# Fitting a nanobody to a colicin-like immunity protein

How does a binder cover a surface where oily side chains sit among charged ones? Burying the oily groups is favorable, but a charge cut off from water needs a new partner. That is the problem posed by this largely helical site on a bacterial self-protective colicin-like immunity protein from Planctomycetia. All the structures and binding outcomes here come from computation, and none from measurement.

The target: MSQRLLKFAEDFLQRKTPVEDFVDAYADAWRTERDNNEILEDDPITSEKLSTFFCLVDLYKPDEDREDYEVDEAELRLRMQRVFDGELDEPNNR

The starting nanobody: QVQLVETGGGLVQPGGSLRLSCTASGFTFSINPMTWYRQAPGKQRELVAVILPSGRPTNYTDSVRGRFTISRDNTKNMVYLQMNSLKPEDTAVYYCNVLAYPSWGQGTQVTVSS

Backbone model:
């Protein structure tokens, strides 16, 4: 389960997938794996990363009038990369 | 059926504190991120805070950062919002929500007035 989502996130971070093809697809895949109880099979470190990515893609808004808690592509990529590398997510609200 | 019940609202003076609670049922609570939102009269609902399944907060709106703390108890299926240093601008109906299920409870009214 988790290896597919983790690989999908990695491909996005390597710019193999445009943001518009990633955010909704990642969220849908995460919900599907949750609903199939596949998330319960992940180790805690992997589960934390994948859940953090889900929260971040949910906040993605490309429009310039986005709220302070929403993220553009640059902030999404920055925070996801840090989390992928093993850091805890810290909000970079501007 | 996803059910979310918010409690703990009330009337408080500026500078006061409140602790909101949310009881969740109808889904596997421990694996889902949880959120608090609020809606002031005449405004759109806005995010207040997000908490990961692990209990680690991952986002706060700027206006509440440093004053509000989100937390959760996975053994009780509860999420909390500790609100300190309350301001009149915090007056709103507060809702908890699970990001993965677009379902809303009735919310709990918080009124901060001198």
């Amino acid at each position: 389960m988790s290896q597919r989502l983790l690989k999908f996130a990695e491909d996005f971070l390597q710019r193999k997938t445009p943001v518009e093809d990633f955010v909704d697809a990642y969220a849908d895949a995460w919900r599907t794996e949750r609903d199939n109880n596949e998330i319960l099979e992940d180790d805690p470190i992997t589960s934390e990363k994948l859940s953090t990515f889900f929260c971040l893609v949910d906040l993605y808004k490309p429009d310039e009038d986005r709220e302070d808690y929403e993220v553009d592509e640059a902030e999404l990529r920055l925070r996801m990369q840090r989390v992928f590398d093993g850091e805890l997510d810290e909000p970079n609200n501007r | 059926q996803v059910q979310l019940v918010e409690t703990g609202g009330g009337l408080v003076q500026p500078g006061g504190s409140l602790r909101l609670s949310c009881t969740a049922s109808g889904f596997t609570f421990s694996i889902n991120p949880m959120t608090w939102y609020r809606q002031a009269p005449g405004k759109q609902r806005e995010l207040v805070a997000v908490i990961l399944p692990s209990g680690r907060p991952t986002n706060y709106t700027d206006s509440v950062r440093g004053r509000f703390t989100i937390s959760r108890d996975n053994t009780k299926n509860m999420v909390y919002l500790q609100m300190n240093s309350l301001k009149p601008e915090d007056t709103a109906v507060y809702y908890c929500n699970v990001l993965a299920y677009p379902s809303w409870g009735q919310g709990t009214q918080v009124t901060v007035s001198s």

Numbering runs sequentially along each chain rather than by an antibody scheme. Each round alters the binder and compares it with the parent, the best design so far. CDR1, CDR2 and CDR3 are its binding loops.

## T to L at position 58, A to S at position 100

Gain, loss or no change from this pair? A predicted gain, and both changes enter the parent.

In CDR2, leucine gives up threonine's hydrogen bond to target D89 but adds packing against target L56, keeping the contacts with C55 and R79. In CDR3, alanine only grazed the target, whereas serine hydrogen-bonds to its D58. Binder N59 gains a bond to target R79, while binder Y101 loses its contacts. Both changes suit their surroundings, and we cannot divide the credit.

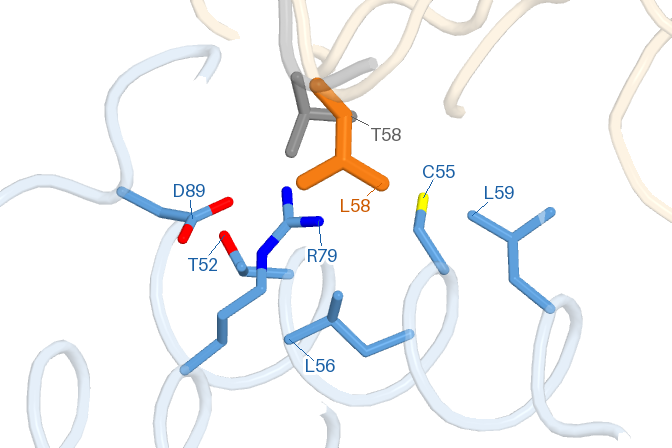
T to L at position 58 near target C55, L56, R79 and D89, with the old side chain gray, the new one orange and target residues blue. Here and below, any dashes link polar atoms that lie close in one sampled model; only those that persist from model to model count as bonds in the text.

## L to P at position 99

Would this make the binder better? Probably, yes, the model says, and proline is carried forward.

Leucine lay against target F54, C55 and D58, while proline hardly meets the surface. But look next door: binder S100 trades its bond to target D58 for packing on W30 and a backbone hydrogen bond to R31. Proline restricts the backbone, so it may hold CDR3 in a useful shape.

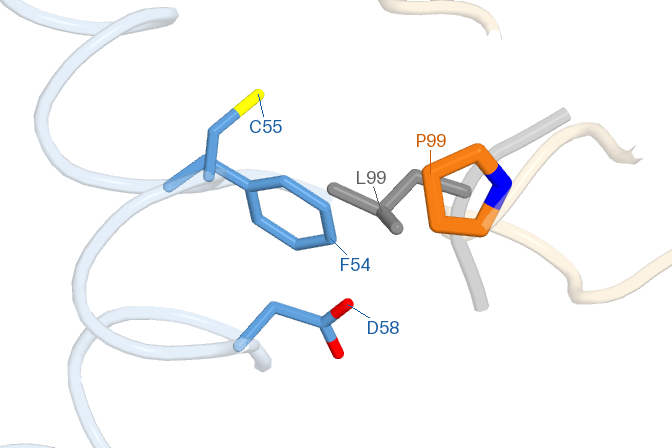
L to P at position 99, with target F54, C55 and D58.

## I to V at position 31, Y to H at position 101

Which direction does binding move? Downward, in the prediction, so the parent stays.

In CDR1, isoleucine reached target I39 and L40, but the shorter valine reaches only I39. In CDR3, tyrosine had settled against target R34, and histidine finds no lasting contact. Either loss could be responsible.

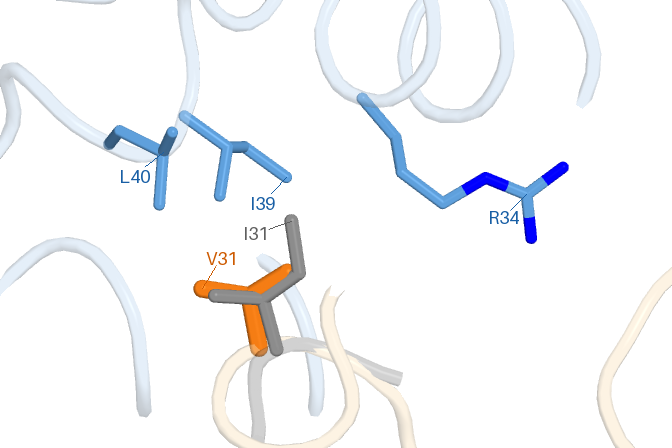
I to V at position 31, with target R34, I39 and L40.

## L to Y at position 58, P to S at position 99

Would this variant hurt the binder's grip? Yes, it is expected to weaken binding greatly.

Tyrosine spreads over target T52, C55, L56 and R79, but leucine's backbone bond to R79 gives way to a side-chain bond, and binder N59 loses its own bond there. Serine frees the CDR3 backbone, and binder S100 leaves target W30. Crowding, flexibility or both may be at work.

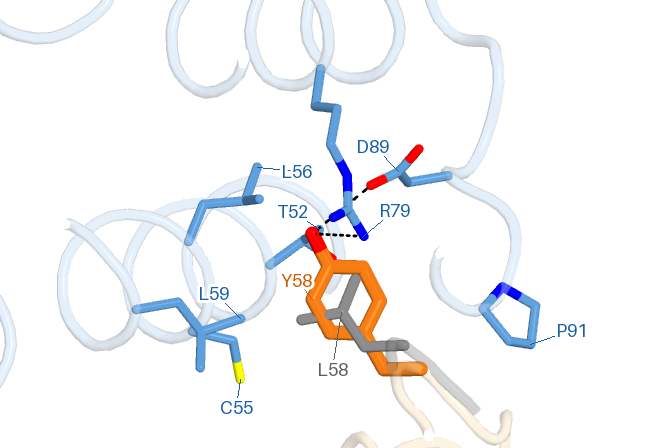
L to Y at position 58, with target T52, C55, L56 and R79.

## P to L at position 53

Gain, loss or no change? No real change is predicted, and proline stays.

This CDR2 proline rests on target S51. Leucine keeps that contact, reaches S47 and makes a backbone bond to E48. The extra contacts bring no evident benefit, perhaps because this polar patch offers leucine little oily surface.

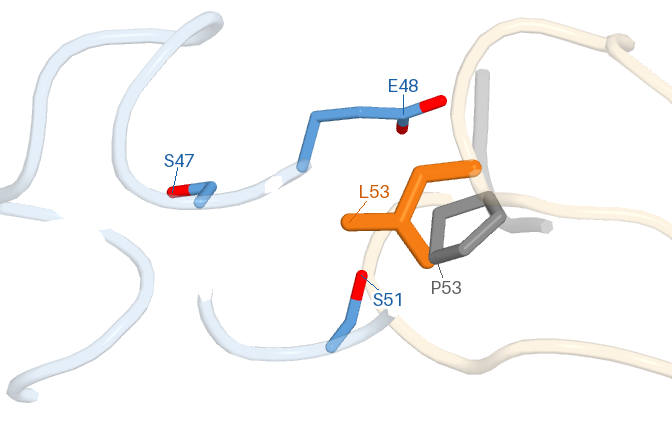
P to L at position 53, with target S47, E48 and S51.

## V to Y at position 50

Would tyrosine make the binder better? Probably, yes: predicted binding improves, and this becomes the parent.

Valine, in CDR2, touched only target C55. Tyrosine covers C55, D58 and L59 and hydrogen-bonds to D58, while binder P33 shifts from target W30 to F54. A ring tipped with a hydroxyl plausibly suits this mixed patch because it buries surface and partners the acid at once.

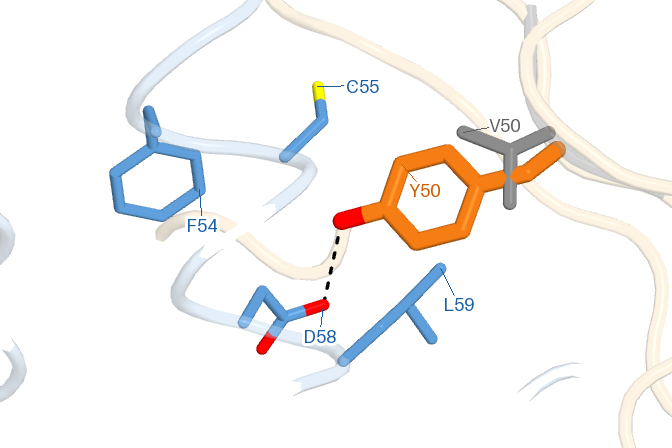
V to Y at position 50, with target F54, C55, D58 and L59.

## P to S at position 99

Which way does binding move with this change alone? Downward, by the model.

Neither residue does more than brush the target. Yet with serine, binder S100 loses its packing on target W30 and its backbone bond to R31. That supports the idea that proline works by positioning its neighbor.

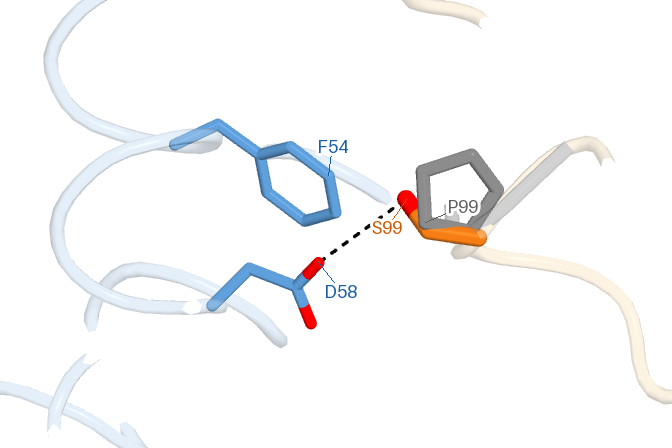
P to S at position 99, with target F54 and D58.

## S to L at position 100

Would leucine hurt the grip? Yes, it should weaken predicted binding.

In this parent, S100 touches target W30 and F54, bonds through its backbone to R31 and R34, and bonds through its hydroxyl to R34. Leucine packs on W30, R31 and F54 but makes none of those bonds, and binder N32 also loses its bond to R34. Oily contact apparently cannot replace this polar network.

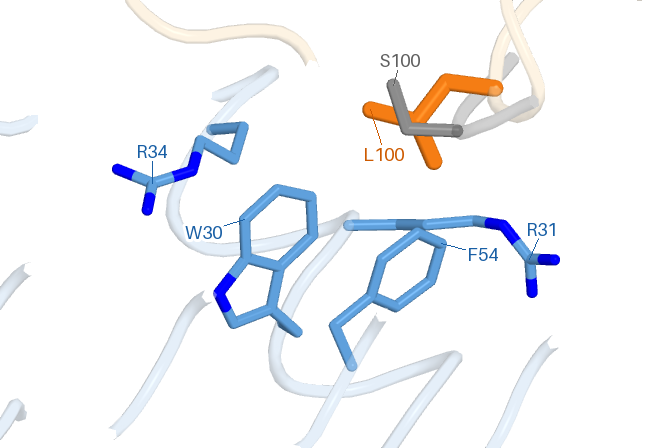
S to L at position 100, with target W30, R31, R34 and F54.

## Y to Q at position 50

Gain, loss or no change? A computed loss.

Glutamine can donate hydrogen bonds, but here it touches only target C55, abandoning D58 and L59. Binder L52 also slips off C55. Polarity alone seems insufficient without the ring's breadth and rigidity.

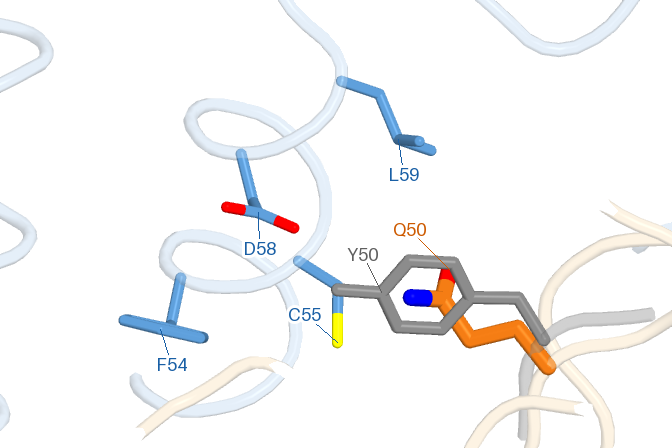
Y to Q at position 50, with target C55, D58 and L59.

## Y to V at position 50, Y to F at position 101

Would this pair make the binder better? Probably not; the prediction looks worse.

Valine retreats to target C55, giving up L59 and the bond to D58. Phenylalanine lies against target R34 as tyrosine did. Suspicion falls on position 50, since this reverses round 6.

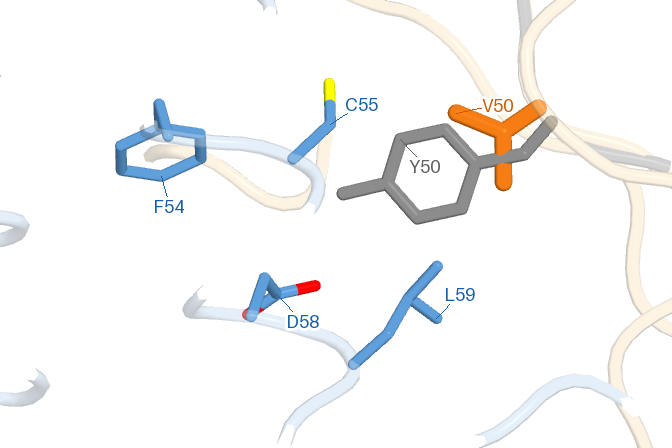
Y to V at position 50, with target C55, D58 and L59.

## Y to F at position 101

Where does binding go with phenylalanine alone? Nowhere; it is predicted to stay about flat, so tyrosine remains.

Either ring packs on target R34, making the hydroxyl look dispensable. This also points to valine as the cause of the previous round's loss.

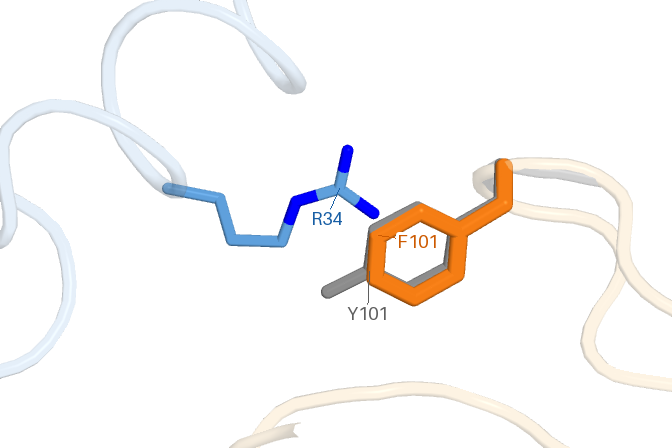
Y to F at position 101, with target R34.

## L to I at position 58, P to N at position 99

Would this variant hurt the grip? Yes, modelled binding weakens.

Isoleucine keeps leucine's contacts and adds target T52, and asparagine makes a bond to target D58 that proline lacked. Meanwhile binder N59 and Y60 lose contact with target N92. Losing proline's restraint may matter, but the two changes cannot be separated.

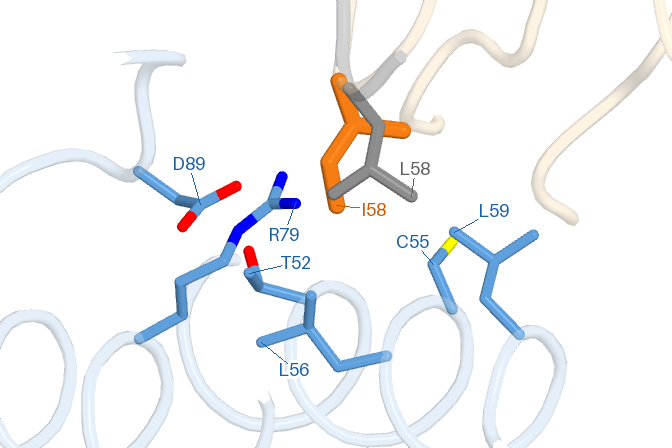
L to I at position 58, with target T52, C55, L56 and R79.

## P to Y at position 99

Gain, loss or no change? A large predicted loss.

Unlike proline, tyrosine packs on target F54 and D58 and hydrogen-bonds to D58. But binder S100 loses target W30 and its backbone bonds to R31 and R34. The new contacts appear to come at the neighbor's expense.

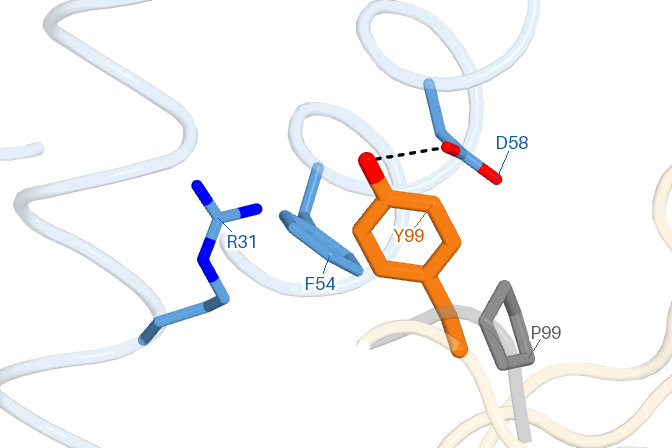
P to Y at position 99, with target R31, F54 and D58.

## N to Q at position 59, Y to E at position 101

Would these make the binder better? Probably not; predicted binding looks unchanged, and the parent stands.

In CDR2, glutamine keeps asparagine's contact with target L59 and its bond to the Y69 backbone. It adds packing on Y69 but loses R79 and N92. Glutamate replaces ring packing on target R34 with a salt bridge. The effects may cancel, or both may be small.

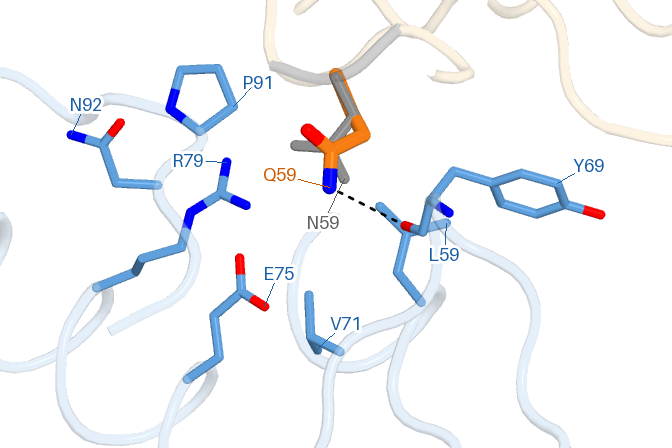
N to Q at position 59, with target L59, Y69, R79 and N92.

## P to I at position 33

Which direction does binding move? Sharply downward, in the model.

This CDR1 proline sits on target F54 and C55. Isoleucine adds W30 and S51, but binder L52 loses target T52 and C55, and binder I31 loses target I39. The bulkier residue probably displaces its neighbors.

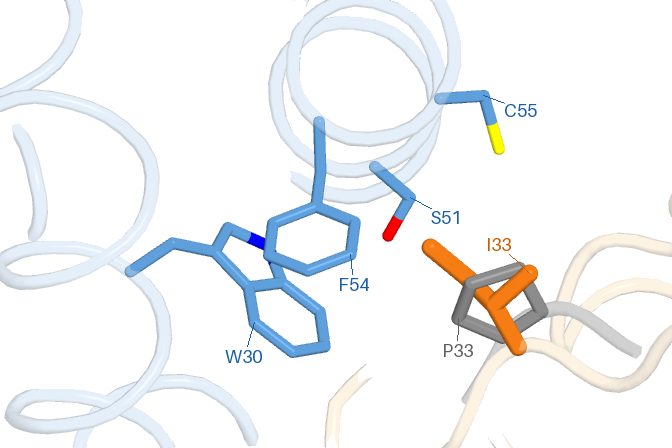
P to I at position 33, with target W30, S51, F54 and C55.

## P to I at position 99

Would isoleucine hurt the grip here? Yes, predicted binding falls steeply.

It packs on target F54, which proline only skimmed, but binder S100 again loses target W30 and the backbone bond to R31. Small, aromatic and aliphatic replacements all disturb the same neighbor, which suggests that backbone shape is what counts.

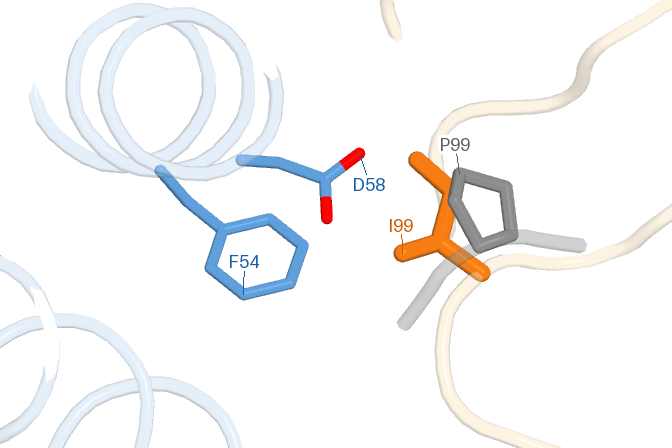
P to I at position 99, with target F54 and D58.

## I to Y at position 31

Gain, loss or no change? Essentially no change in the prediction, so isoleucine stays.

Tyrosine keeps target L40 and exchanges I39 for R34. This spot seems to have room for either large side chain.

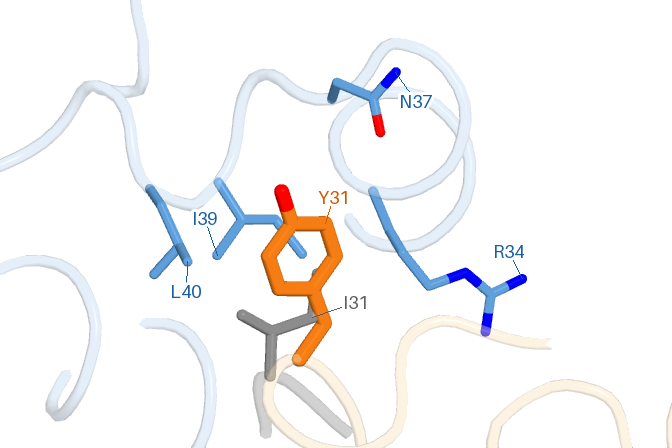
I to Y at position 31, with target R34, I39 and L40.

## Y to W at position 50

Would a bigger ring make the binder better? Probably not; the prediction looks far worse.

Tryptophan still covers target C55, D58 and L59, but the hydrogen bond to D58 disappears. Binder P33, L52 and L58 lose target F54, C55 and L56, respectively. Covering an acid without partnering it, while shifting the neighbors, could explain why it fares worse than glutamine.

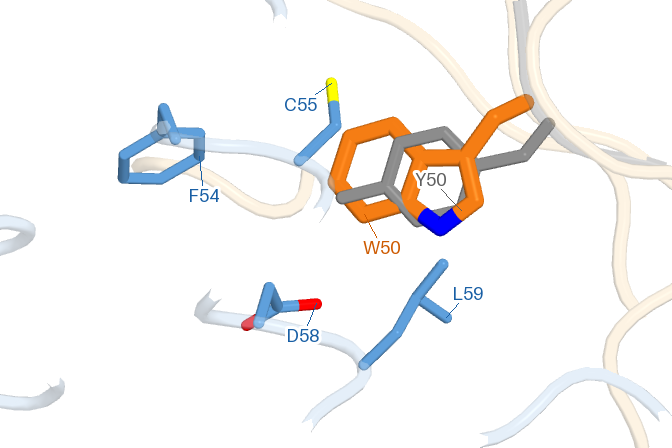
Y to W at position 50, with target C55, D58 and L59.

## L to F at position 52

Which way does binding move? Far downward, as computed.

In CDR2, both side chains pack on target T52 and C55, so the local contacts do not explain the drop. Binder I31, L58 and N59 lose contacts elsewhere, hinting that the ring alters how the nanobody sits.

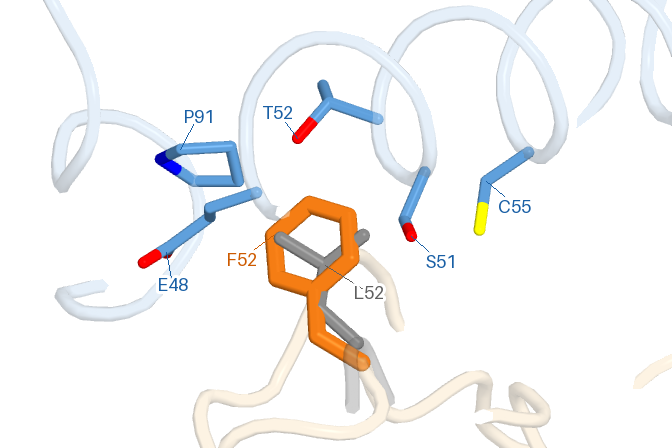
L to F at position 52, with target S51, T52 and C55.

## What this target wants

The best design comes from round 6 and carries Y50, L58, P99 and S100. It is predicted to bind far better than the start, with a confidently modelled interface.

Its sequence: QVQLVETGGGLVQPGGSLRLSCTASGFTFSINPMTWYRQAPGKQRELVAYILPSGRPLNYTDSVRGRFTISRDNTKNMVYLQMNSLKPEDTAVYYCNVPSYPSWGQGTQVTVSS

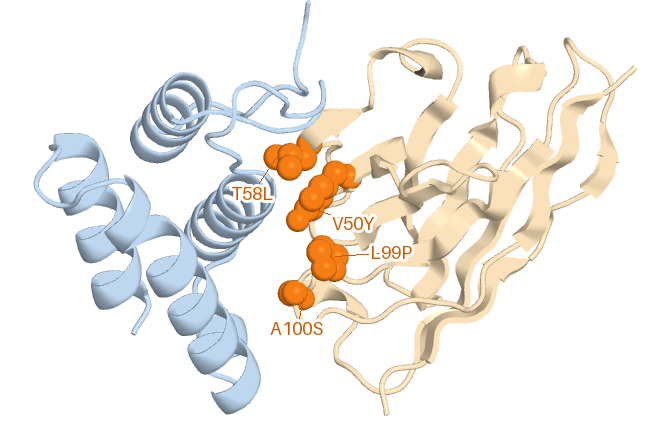
The final complex, with the target pale blue, the binder pale orange and side chains that differ from the start as orange spheres.

The predictions favor a closely fitted group around target C55: compact proline at binder position 33, leucines at 52 and 58, and tyrosine at 50, whose hydroxyl partners target D58. In CDR3 they favor proline at 99, apparently for shape, and serine at 100, hydrogen-bonding to target R31 and R34. Binder N59 and nearby framework residues hold target D68, Y69 and N92, though the framework is untested. Binder positions 31, 53 and 101 look more tolerant.

The predictions argue against extra bulk at 33, 50 or 52, against a residue at 50 that leaves target D58 without its bond, against leucine at 100 and against replacing proline at 99. Above all, they disfavor new contacts that cost a neighbor its own.